The target is a protein from Ferrovibrio sp. annotated as containing an antitoxin Xre/MbcA/ParS toxin-binding domain, and the sequence used here may represent only one domain of it. The binder is an antibody Fv.

Target sequence: MEFLQETVDILGGRTVFHRRFDTPRQFDQAVRQGLPATSIASLQLGYGIRPQSILPDSTWKRRQKAGRLSPDESDKAVRIGHVLALARHVLGDDAMVRSFLNHPHPELAGDQPVNAILSEIGAREVEAILWRIFYGLPA

Starting binder: VH: QVQLQESGPGLVKPSETLSLTCSVSGASITSGNLIWIRQPAGKGLEWIGRFTQDGVFLYNPSLRSRVTMSVDTSKNQFSLKLTSVTAADTAVYYCARTRDGSDSGIVLYYWGQGTLVTVSS VL: DIQMTQSPATLSASVGDRVSITCRASQSIDDMLAWYQQKPGKAPKLLIYKASTLESGVPSRFSGSGSGSEFTLTISSLQPDDFAIYYCQQLGGRSLTFGQGTKVEIK

The predicted pose of the binder on its target:
Amino acid sequence: MEFLQETVDILGGRTVFHRRFDTPRQFDQAVRQGLPATSIASLQLGYGIRPQSILPDSTWKRRQKAGRLSPDESDKAVRIGHVLALARHVLGDDAMVRSFLNHPHPELAGDQPVNAILSEIGAREVEAILWRIFYGLPA
Amino acid sequence: QVQLQESGPGLVKPSETLSLTCSVSGASITSGNLIWIRQPAGKGLEWIGRFTQDGVFLYNPSLRSRVTMSVDTSKNQFSLKLTSVTAADTAVYYCARTRDGSDSGIVLYYWGQGTLVTVSS
Amino acid sequence: DIQMTQSPATLSASVGDRVSITCRASQSIDDMLAWYQQKPGKAPKLLIYKASTLESGVPSRFSGSGSGSEFTLTISSLQPDDFAIYYCQQLGGRSLTFGQGTKVEIK
């Protein structure tokens, strides 16, 4: 999996997971068990992505109390984290990533990348935009 | 016909800010990639930063802390600021541009003539 | 970042010679490479892109070959106008890395 370490770091790294992940398989096993709920808090702290944008508010309150996400919620957090890892790779630093995330994009029908990455299709569209920027390809 | 023209002071004092502007005619600055590149005397080419058609700035990591680029779409201009300059920043500065719609990567088809910037007391 | 290494640094040749310049990337870049010619006091001029595609108006004595990590610019019969410095450039990605240049000069 491209950007495994960067994705793990974006989701909180050692502070959240209390271990290393040396292979994608190891991380997938953690995702299937449910990631710590603080992995979503890391997305908010790093990039302003509110937990309520990822899951319903009442569900988020329950996950904070339980300390863990469901496997499906963990998959979504990883998808968002992976797109952010790609964005860091392409754009070079977190300030540039945040600027990109909040700027409406014509290829997203005027939506902001930060909103688009919350769905599977939108995440793929943002990844395509980032790779096109990286390689200097036309829209 | 696409043309690029660099302008700015040719002499800058150490520790001050180097400021250059690339004026573009014959094409919009938002329809291709624009690049600042420099070349110290007798040395090779070093990219400084790139402006993309998505409105994104990308910077050479080795210069990132000192470089800011900007655009003025109403004047079709692409500008560079490099702070805290030293003699090592003395170079010919070029702006360059891709062709519109190219799928061949960042091919620098259009270049300005270059402007020499000397950093000296 | 991808490092681009050119060889030789200087090449002395006579008019009519066949000359070759090599560019090596530190990792595979497929065919994403361009070649430029630069004469004293002038900006670089594009010769070849996508490793082997000759730019319009460039003489057919120039050719490019290679893929992956090793690329060659060849001048089949050197002309007086060809004495210049030649640079390769990787064409994609965040960094626009150039080779250090090869000076082709009269023997």

The site comprises the helical and loop residues between H89 and E107, together with the C-terminal stretch from R132 to A139. Binder residues carry the prefix H: for the heavy chain or L: for the light chain, and unprefixed residues belong to the target. Numbering is sequential along each chain.

In the starting complex, H:R50 hydrogen-bonds to the backbone of I133 and F134, and L:R94 to that of V90. Salt bridges join H:D54 to R132 and H:R64 to D93, while CDR-H3 rests against G136 and P138. All structures and outcomes are computed, and none has been measured in the laboratory. Each variant is compared with its parent, the best design up to that point.

## Variant 1: H:L58F/L:G92K

H:L58, in CDR-H2, packs against L91, and L:G92, in CDR-L3, grazes F134 and Y135. With H:L58F/L:G92K, the binder is predicted to bind far more loosely, and the parent is retained. No reliable pose emerges. Both substitutions add bulk near hydrophobic target residues, so crowding is plausible, but either could be responsible.

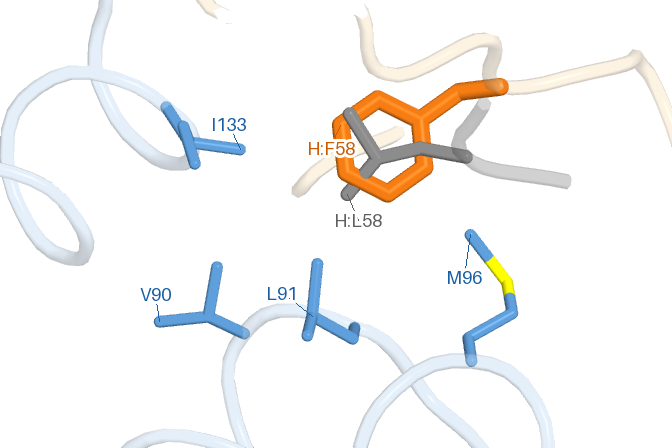
H:L58F is shown near V90, L91, M96 and I133, with the old side chain gray, the new one orange and target residues blue. In every panel, a dashed line is a polar contact in that particular model; the description keeps to bonds found in a majority of the models.

## Variant 2: H:T52Y/L:D30S

H:T52, in CDR-H2, only brushes I133, and L:D30, in CDR-L1, has no persistent target contact. For H:T52Y/L:D30S, predicted binding improves, and the variant becomes the parent.

H:Y52 packs against R132, I133, G136 and L137 and hydrogen-bonds to the L137 backbone, whereas L:S30 stays clear of the target. The tyrosine is thus the likelier cause, its ring and hydroxyl reaching surface that threonine cannot. Nearby, H:N33 gains a hydrogen bond to the G136 backbone and H:V56 settles on I133. The improvement comes although H:D54 loses its R132 salt bridge and I133 packing, and H:L58 leaves L91.

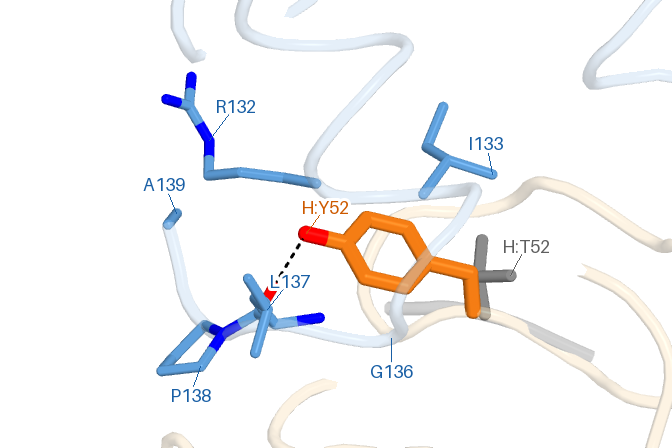
H:T52Y is shown with R132, I133 and the segment from G136 to A139.

## Variant 3: H:G101S/H:G105P

Both glycines lie in CDR-H3, where H:G101 lightly touches P138 and H:G105 skims Y135 and L137. The H:G101S/H:G105P variant roughly keeps its predicted affinity, and the parent stands.

H:P105 packs on L137, while H:S101 remains marginal. Packing also appears between H:N33 and G136, L:M32 and Y135, and L:R94 and V90. The loop seems to tolerate a rigid proline, but why the added contacts bring no benefit is unclear.

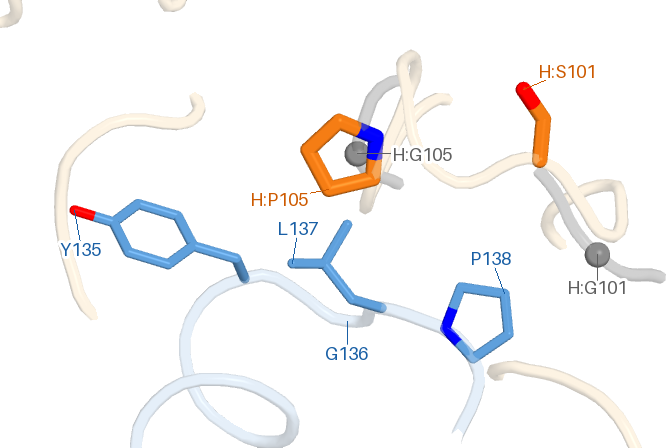
H:G105P and H:G101S are shown beside Y135, G136, L137 and P138.

## Variant 4: H:R50W/L:G93Y

H:R50, in CDR-H2, hydrogen-bonds to the backbone of I133 and F134, and L:G93 makes slight contact with F134. Given H:R50W/L:G93Y, the binder is expected to bind much less strongly, so neither substitution is kept.

The complex cannot be modelled with confidence. Arginine suits the exposed carbonyls at the end of a helix, and tryptophan probably cannot reproduce its hydrogen bonds. A tyrosine in place of glycine may also crowd F134.

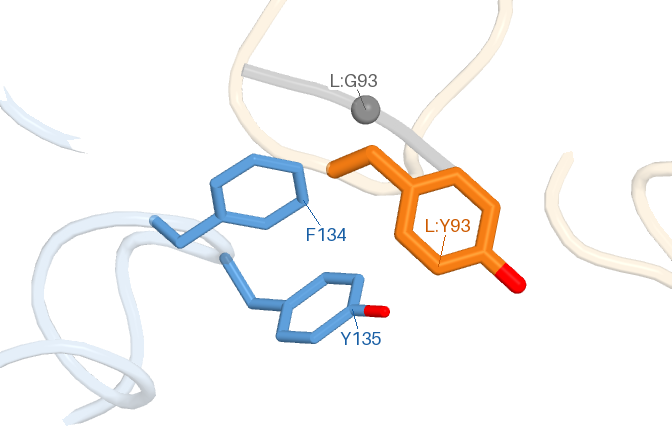
L:G93Y is shown near F134 and Y135, with the variant laid onto the earlier design's pose.

## Variant 5: H:Q53T/H:D103Y

H:Q53 lies at the fringe of L137, P138 and A139, and H:D103 now only grazes L137 and P138. Once H:Q53T/H:D103Y is introduced, the modelled binder holds the target more tightly, and both substitutions are carried forward.

H:Y103 packs on P138, H:T53 has no stable contact, and L:M32 gains packing on Y135. Aromatic rings stack well against proline, and tyrosine plausibly suits this nonpolar tail better than a carboxylate does. A contribution from shortening H:Q53 cannot be excluded.

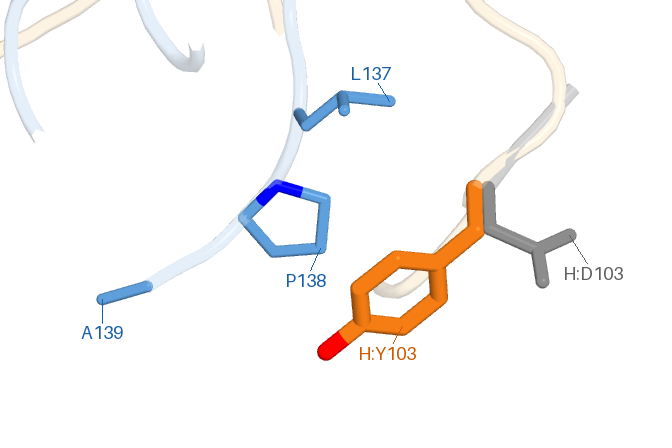
H:D103Y is shown with L137, P138 and A139.

## Variant 6: H:D54E/L:L91H

H:D54 packs against P106, and L:L91, in CDR-L3, just reaches Y135. With H:D54E/L:L91H, computed binding improves, making this variant the new parent.

H:E54 only brushes H103, and L:H91 is as peripheral to Y135 as the leucine was. The packing gained is elsewhere, between L:R94 and G92. A subtle adjustment of the loops is possible, but the contacts do not explain the improvement or assign it to either substitution.

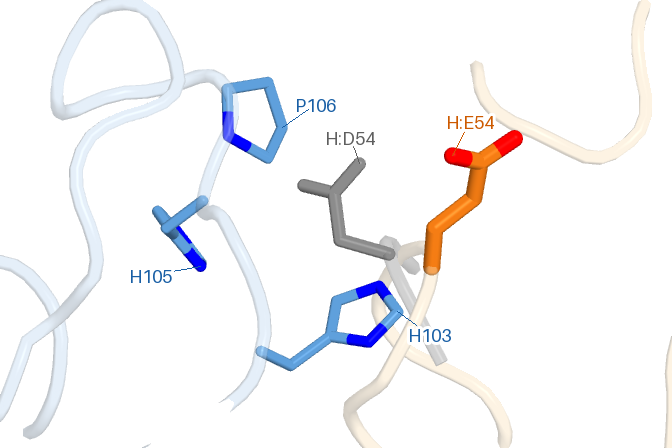
H:D54E is shown near H103, H105 and P106.

## Variant 7: H:N33L/H:I106F

H:N33, in CDR-H1, hydrogen-bonds to the G136 backbone, and H:I106, in CDR-H3, packs on Y135 and G136. The H:N33L/H:I106F variant suffers a large loss of predicted affinity and is discarded.

H:L33 packs on G136 but cannot form the hydrogen bond, while H:F106 touches the same residues as isoleucine. Because glycine offers little besides backbone, a polar partner probably serves it better than leucine. The larger phenylalanine may also fit poorly.

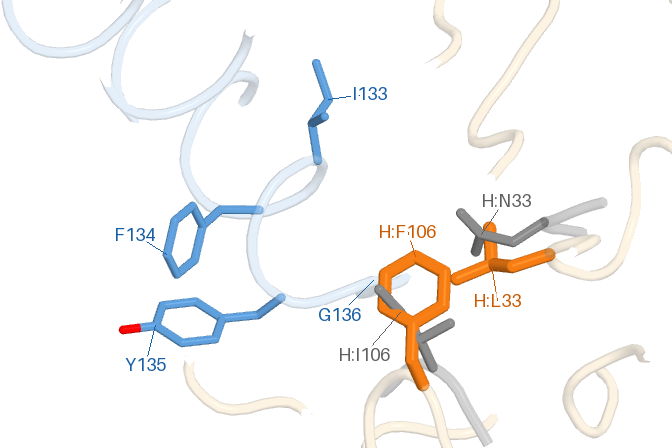
H:I106F and H:N33L are shown with I133, F134, Y135 and G136.

## Variant 8: H:F57R/L:R94K

H:F57, in CDR-H2, grazes M96, while L:R94 lies across V90, L91, G92 and F134. Carrying H:F57R/L:R94K, the binder is expected to bind less strongly, and the parent is retained.

H:R57 makes only light contact with L91 and M96, and L:K94 keeps just the F134 packing. H:E54 now packs on H103 and the H:G55 backbone hydrogen-bonds to S99, evidently without compensating. Either the charge near nonpolar residues or the reduced reach of lysine could account for the loss.

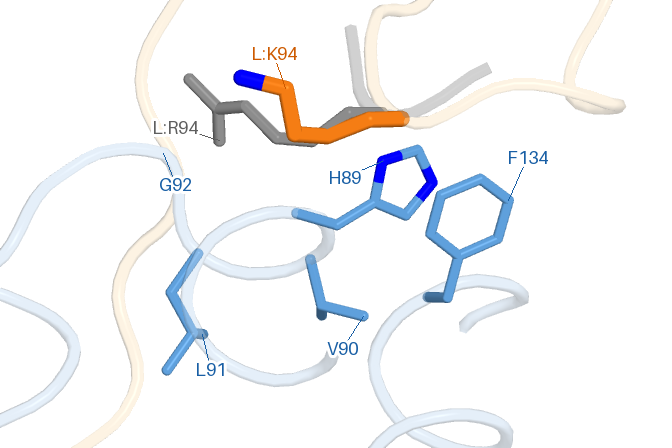
L:R94K is shown with H89, V90, L91, G92 and F134.

## Variant 9: H:Y59H/L:R94K

The same substitution of L:R94, which covers V90 to G92 and F134, is now paired with one at H:Y59, which packs on M96. With H:Y59H/L:R94K, the binder is predicted to bind about as before, and the parent is unchanged.

H:H59 preserves the M96 packing. L:K94 again packs only on F134, and the same H:E54 and H:G55 contacts appear. Lysine therefore seems tolerable, which points to H:F57R as the likelier liability in the preceding variant, although neither is tested alone.

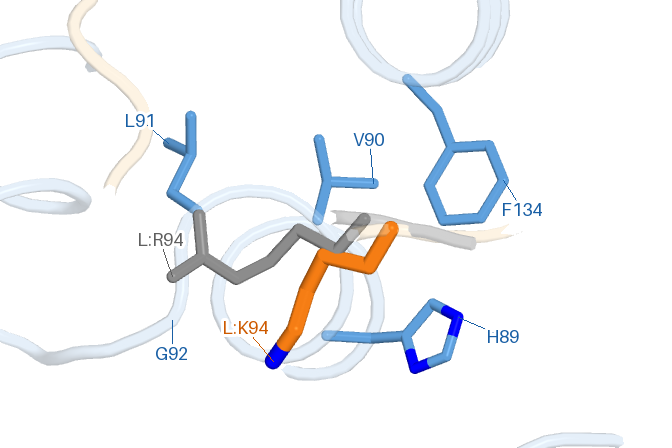
L:R94K is shown in this variant beside H89, V90, L91, G92 and F134.

## Variant 10: H:L58I/L:R94Q

In the parent, H:L58 packs on I133, and L:R94 spans V90, L91, G92 and F134. For H:L58I/L:R94Q, predicted binding deteriorates, and the variant is set aside.

H:I58 still packs on I133. L:Q94 retains V90 and F134 and hydrogen-bonds to the H89 backbone, but gives up L91 and G92. Since lysine loses more packing without evident cost, the missing positive charge or the altered branching of H:I58 is a more plausible explanation.

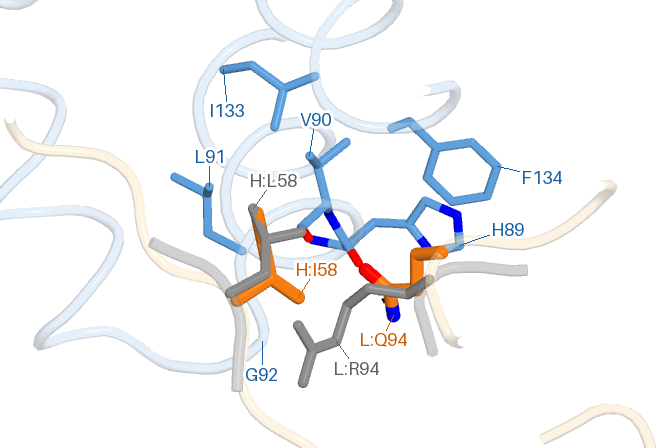
L:R94Q and H:L58I are shown with H89 to G92, I133 and F134.

## Variant 11: H:Y52L/H:F57V

H:Y52 packs on R132, I133 and G136 and hydrogen-bonds to the L137 backbone, whereas H:F57 is marginal to M96. The H:Y52L/H:F57V variant loses a great deal of predicted affinity and is not kept.

No dependable pose is obtained. Leucine lacks both the flat ring and the hydroxyl of tyrosine, which may explain the result, though the β-branched H:V57 could also disturb CDR-H2.

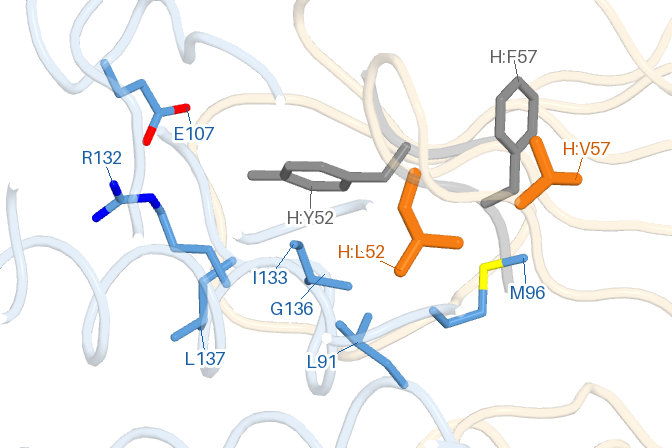
H:Y52L and H:F57V are shown with L91, M96, E107, R132, I133, G136 and L137.

## Variant 12: H:R50H/H:Y103S

H:R50 bonds to the backbone of I133 and F134, and H:Y103 rests on P138. With H:R50H/H:Y103S, the binder is expected to bind less strongly, so the parent stands.

H:H50 makes no lasting contact, and H:S103 merely skims L137. H:I106 also loses its packing on Y135, while H:E54 gains packing on H103. Both new side chains appear too short to do the work of the old, and their shares of the loss cannot be separated.

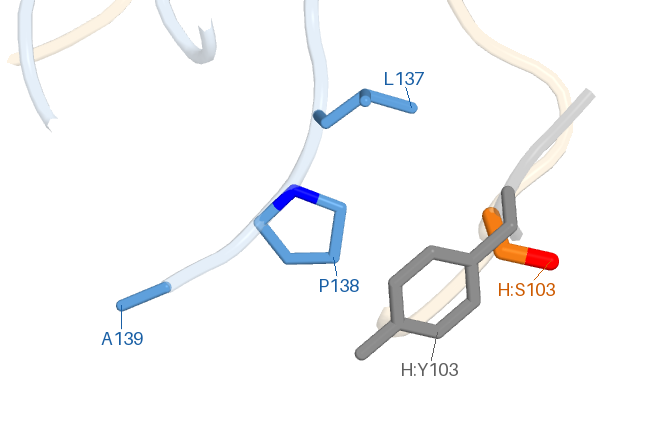
H:Y103S is shown with L137, P138 and A139.

## Variant 13: H:R50D/L:M32V

H:R50, the backbone partner of I133 and F134, is changed together with L:M32, which packs on Y135 from CDR-L1. Once H:R50D/L:M32V is made, the binder is predicted to bind far more loosely, and the parent is retained.

The model yields no trustworthy pose. Aspartate would present a negative charge to carbonyl oxygens that need a hydrogen-bond donor, and the shorter valine may fall short of Y135.

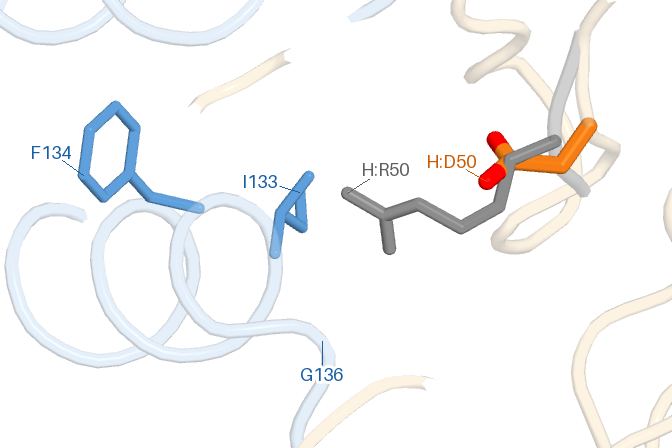
H:R50D is shown near I133, F134 and G136.

## Variant 14: H:Y52S/L:G92R

H:Y52 covers R132, I133 and G136 and bonds to the L137 backbone, while L:G92 lightly touches F134 and Y135. For H:Y52S/L:G92R, computed binding deteriorates sharply, and neither substitution is kept.

The pose shifts. H:S52 only grazes I133, L:R92 forms a salt bridge with E2, H:E54 packs on I133, and L:R94 leaves G92. Serine has a hydroxyl but probably lacks the reach to replace tyrosine. As in the first variant, a long basic side chain replacing L:G92 may also be disruptive.

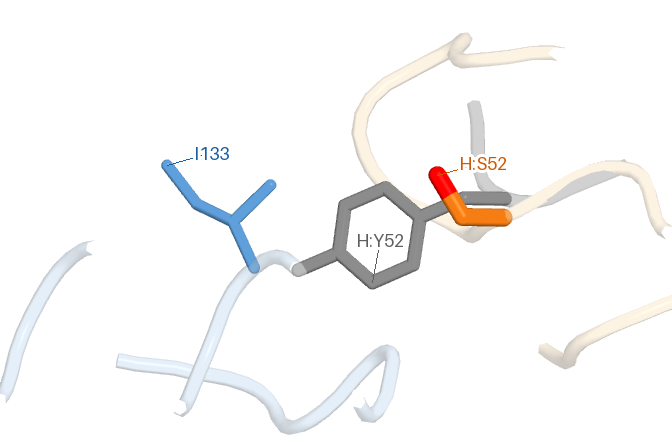
H:Y52S is shown beside I133, with the old binder laid onto the new pose.

## Variant 15: H:Y59L/H:S102G

H:Y59 packs on M96, and H:S102, in CDR-H3, brushes P138. The H:Y59L/H:S102G variant loses predicted affinity and is not adopted.

Neither new residue holds a contact, and H:Y103 loses its packing on P138. H:Y52 gains packing on L137, and H:R64 packs on D93 and bonds to the G92 backbone, apparently to insufficient effect. Histidine keeps the M96 contact where leucine does not, suggesting a preference for a ring, while glycine may loosen the loop that presents H:Y103.

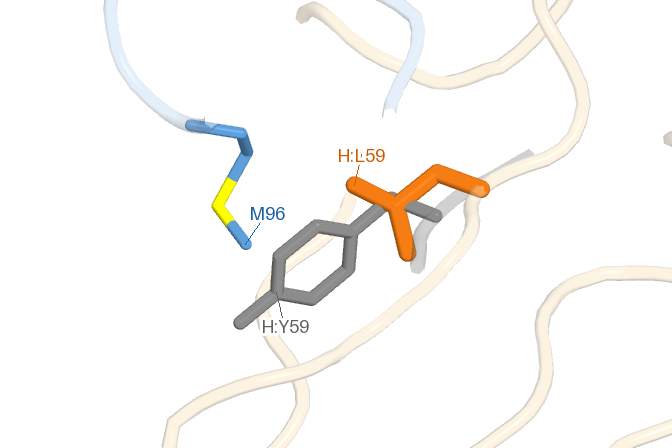
H:Y59L is shown with M96.

## The final design and what the target favors

The best design is variant 6, which carries H:T52Y/H:Q53T/H:D54E/H:D103Y and L:D30S/L:L91H. Its interface is modelled with confidence, and its predicted binding is far better than that of the starting binder.

Final binder: VH: QVQLQESGPGLVKPSETLSLTCSVSGASITSGNLIWIRQPAGKGLEWIGRFYTEGVFLYNPSLRSRVTMSVDTSKNQFSLKLTSVTAADTAVYYCARTRDGSYSGIVLYYWGQGTLVTVSS VL: DIQMTQSPATLSASVGDRVSITCRASQSISDMLAWYQQKPGKAPKLLIYKASTLESGVPSRFSGSGSGSEFTLTISSLQPDDFAIYYCQQHGGRSLTFGQGTKVEIK

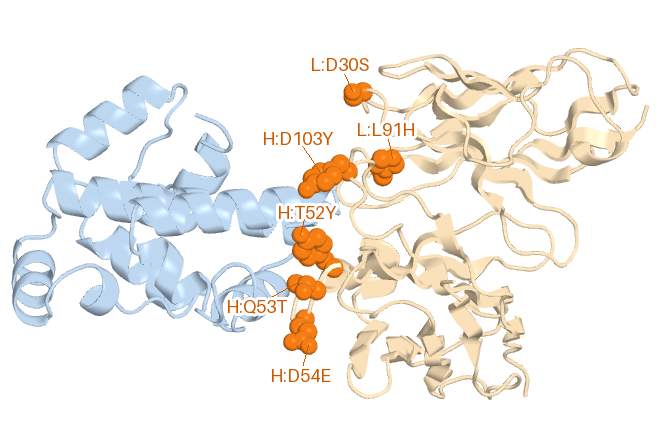
The final complex is shown with the target pale blue, the binder pale orange and the side chains that differ from the start as orange spheres.

Because substitutions come in pairs, preferences at single positions remain inferences. The predictions chiefly favor a binder that offers hydrogen-bond donors to the target's C-terminal backbone: H:R50 for I133 and F134, H:N33 for G136, and H:Y52 for L137. Around these bonds they favor nonpolar packing, with the H:Y52 ring, H:V56 and H:L58 on I133, H:I106 and L:M32 on Y135, and the aromatic H:Y103 on P138. On the neighboring patch, they favor a ring such as H:Y59 against M96 and a long basic side chain such as L:R94 against F134, while H:R64 keeps its salt bridge with D93.

The predictions argue against replacing H:R50, shrinking H:Y52 or H:Y103, and exchanging H:N33 for a nonpolar residue. They also caution against bulky side chains at L:G92 and L:G93 and, more tentatively, a positive charge at H:F57.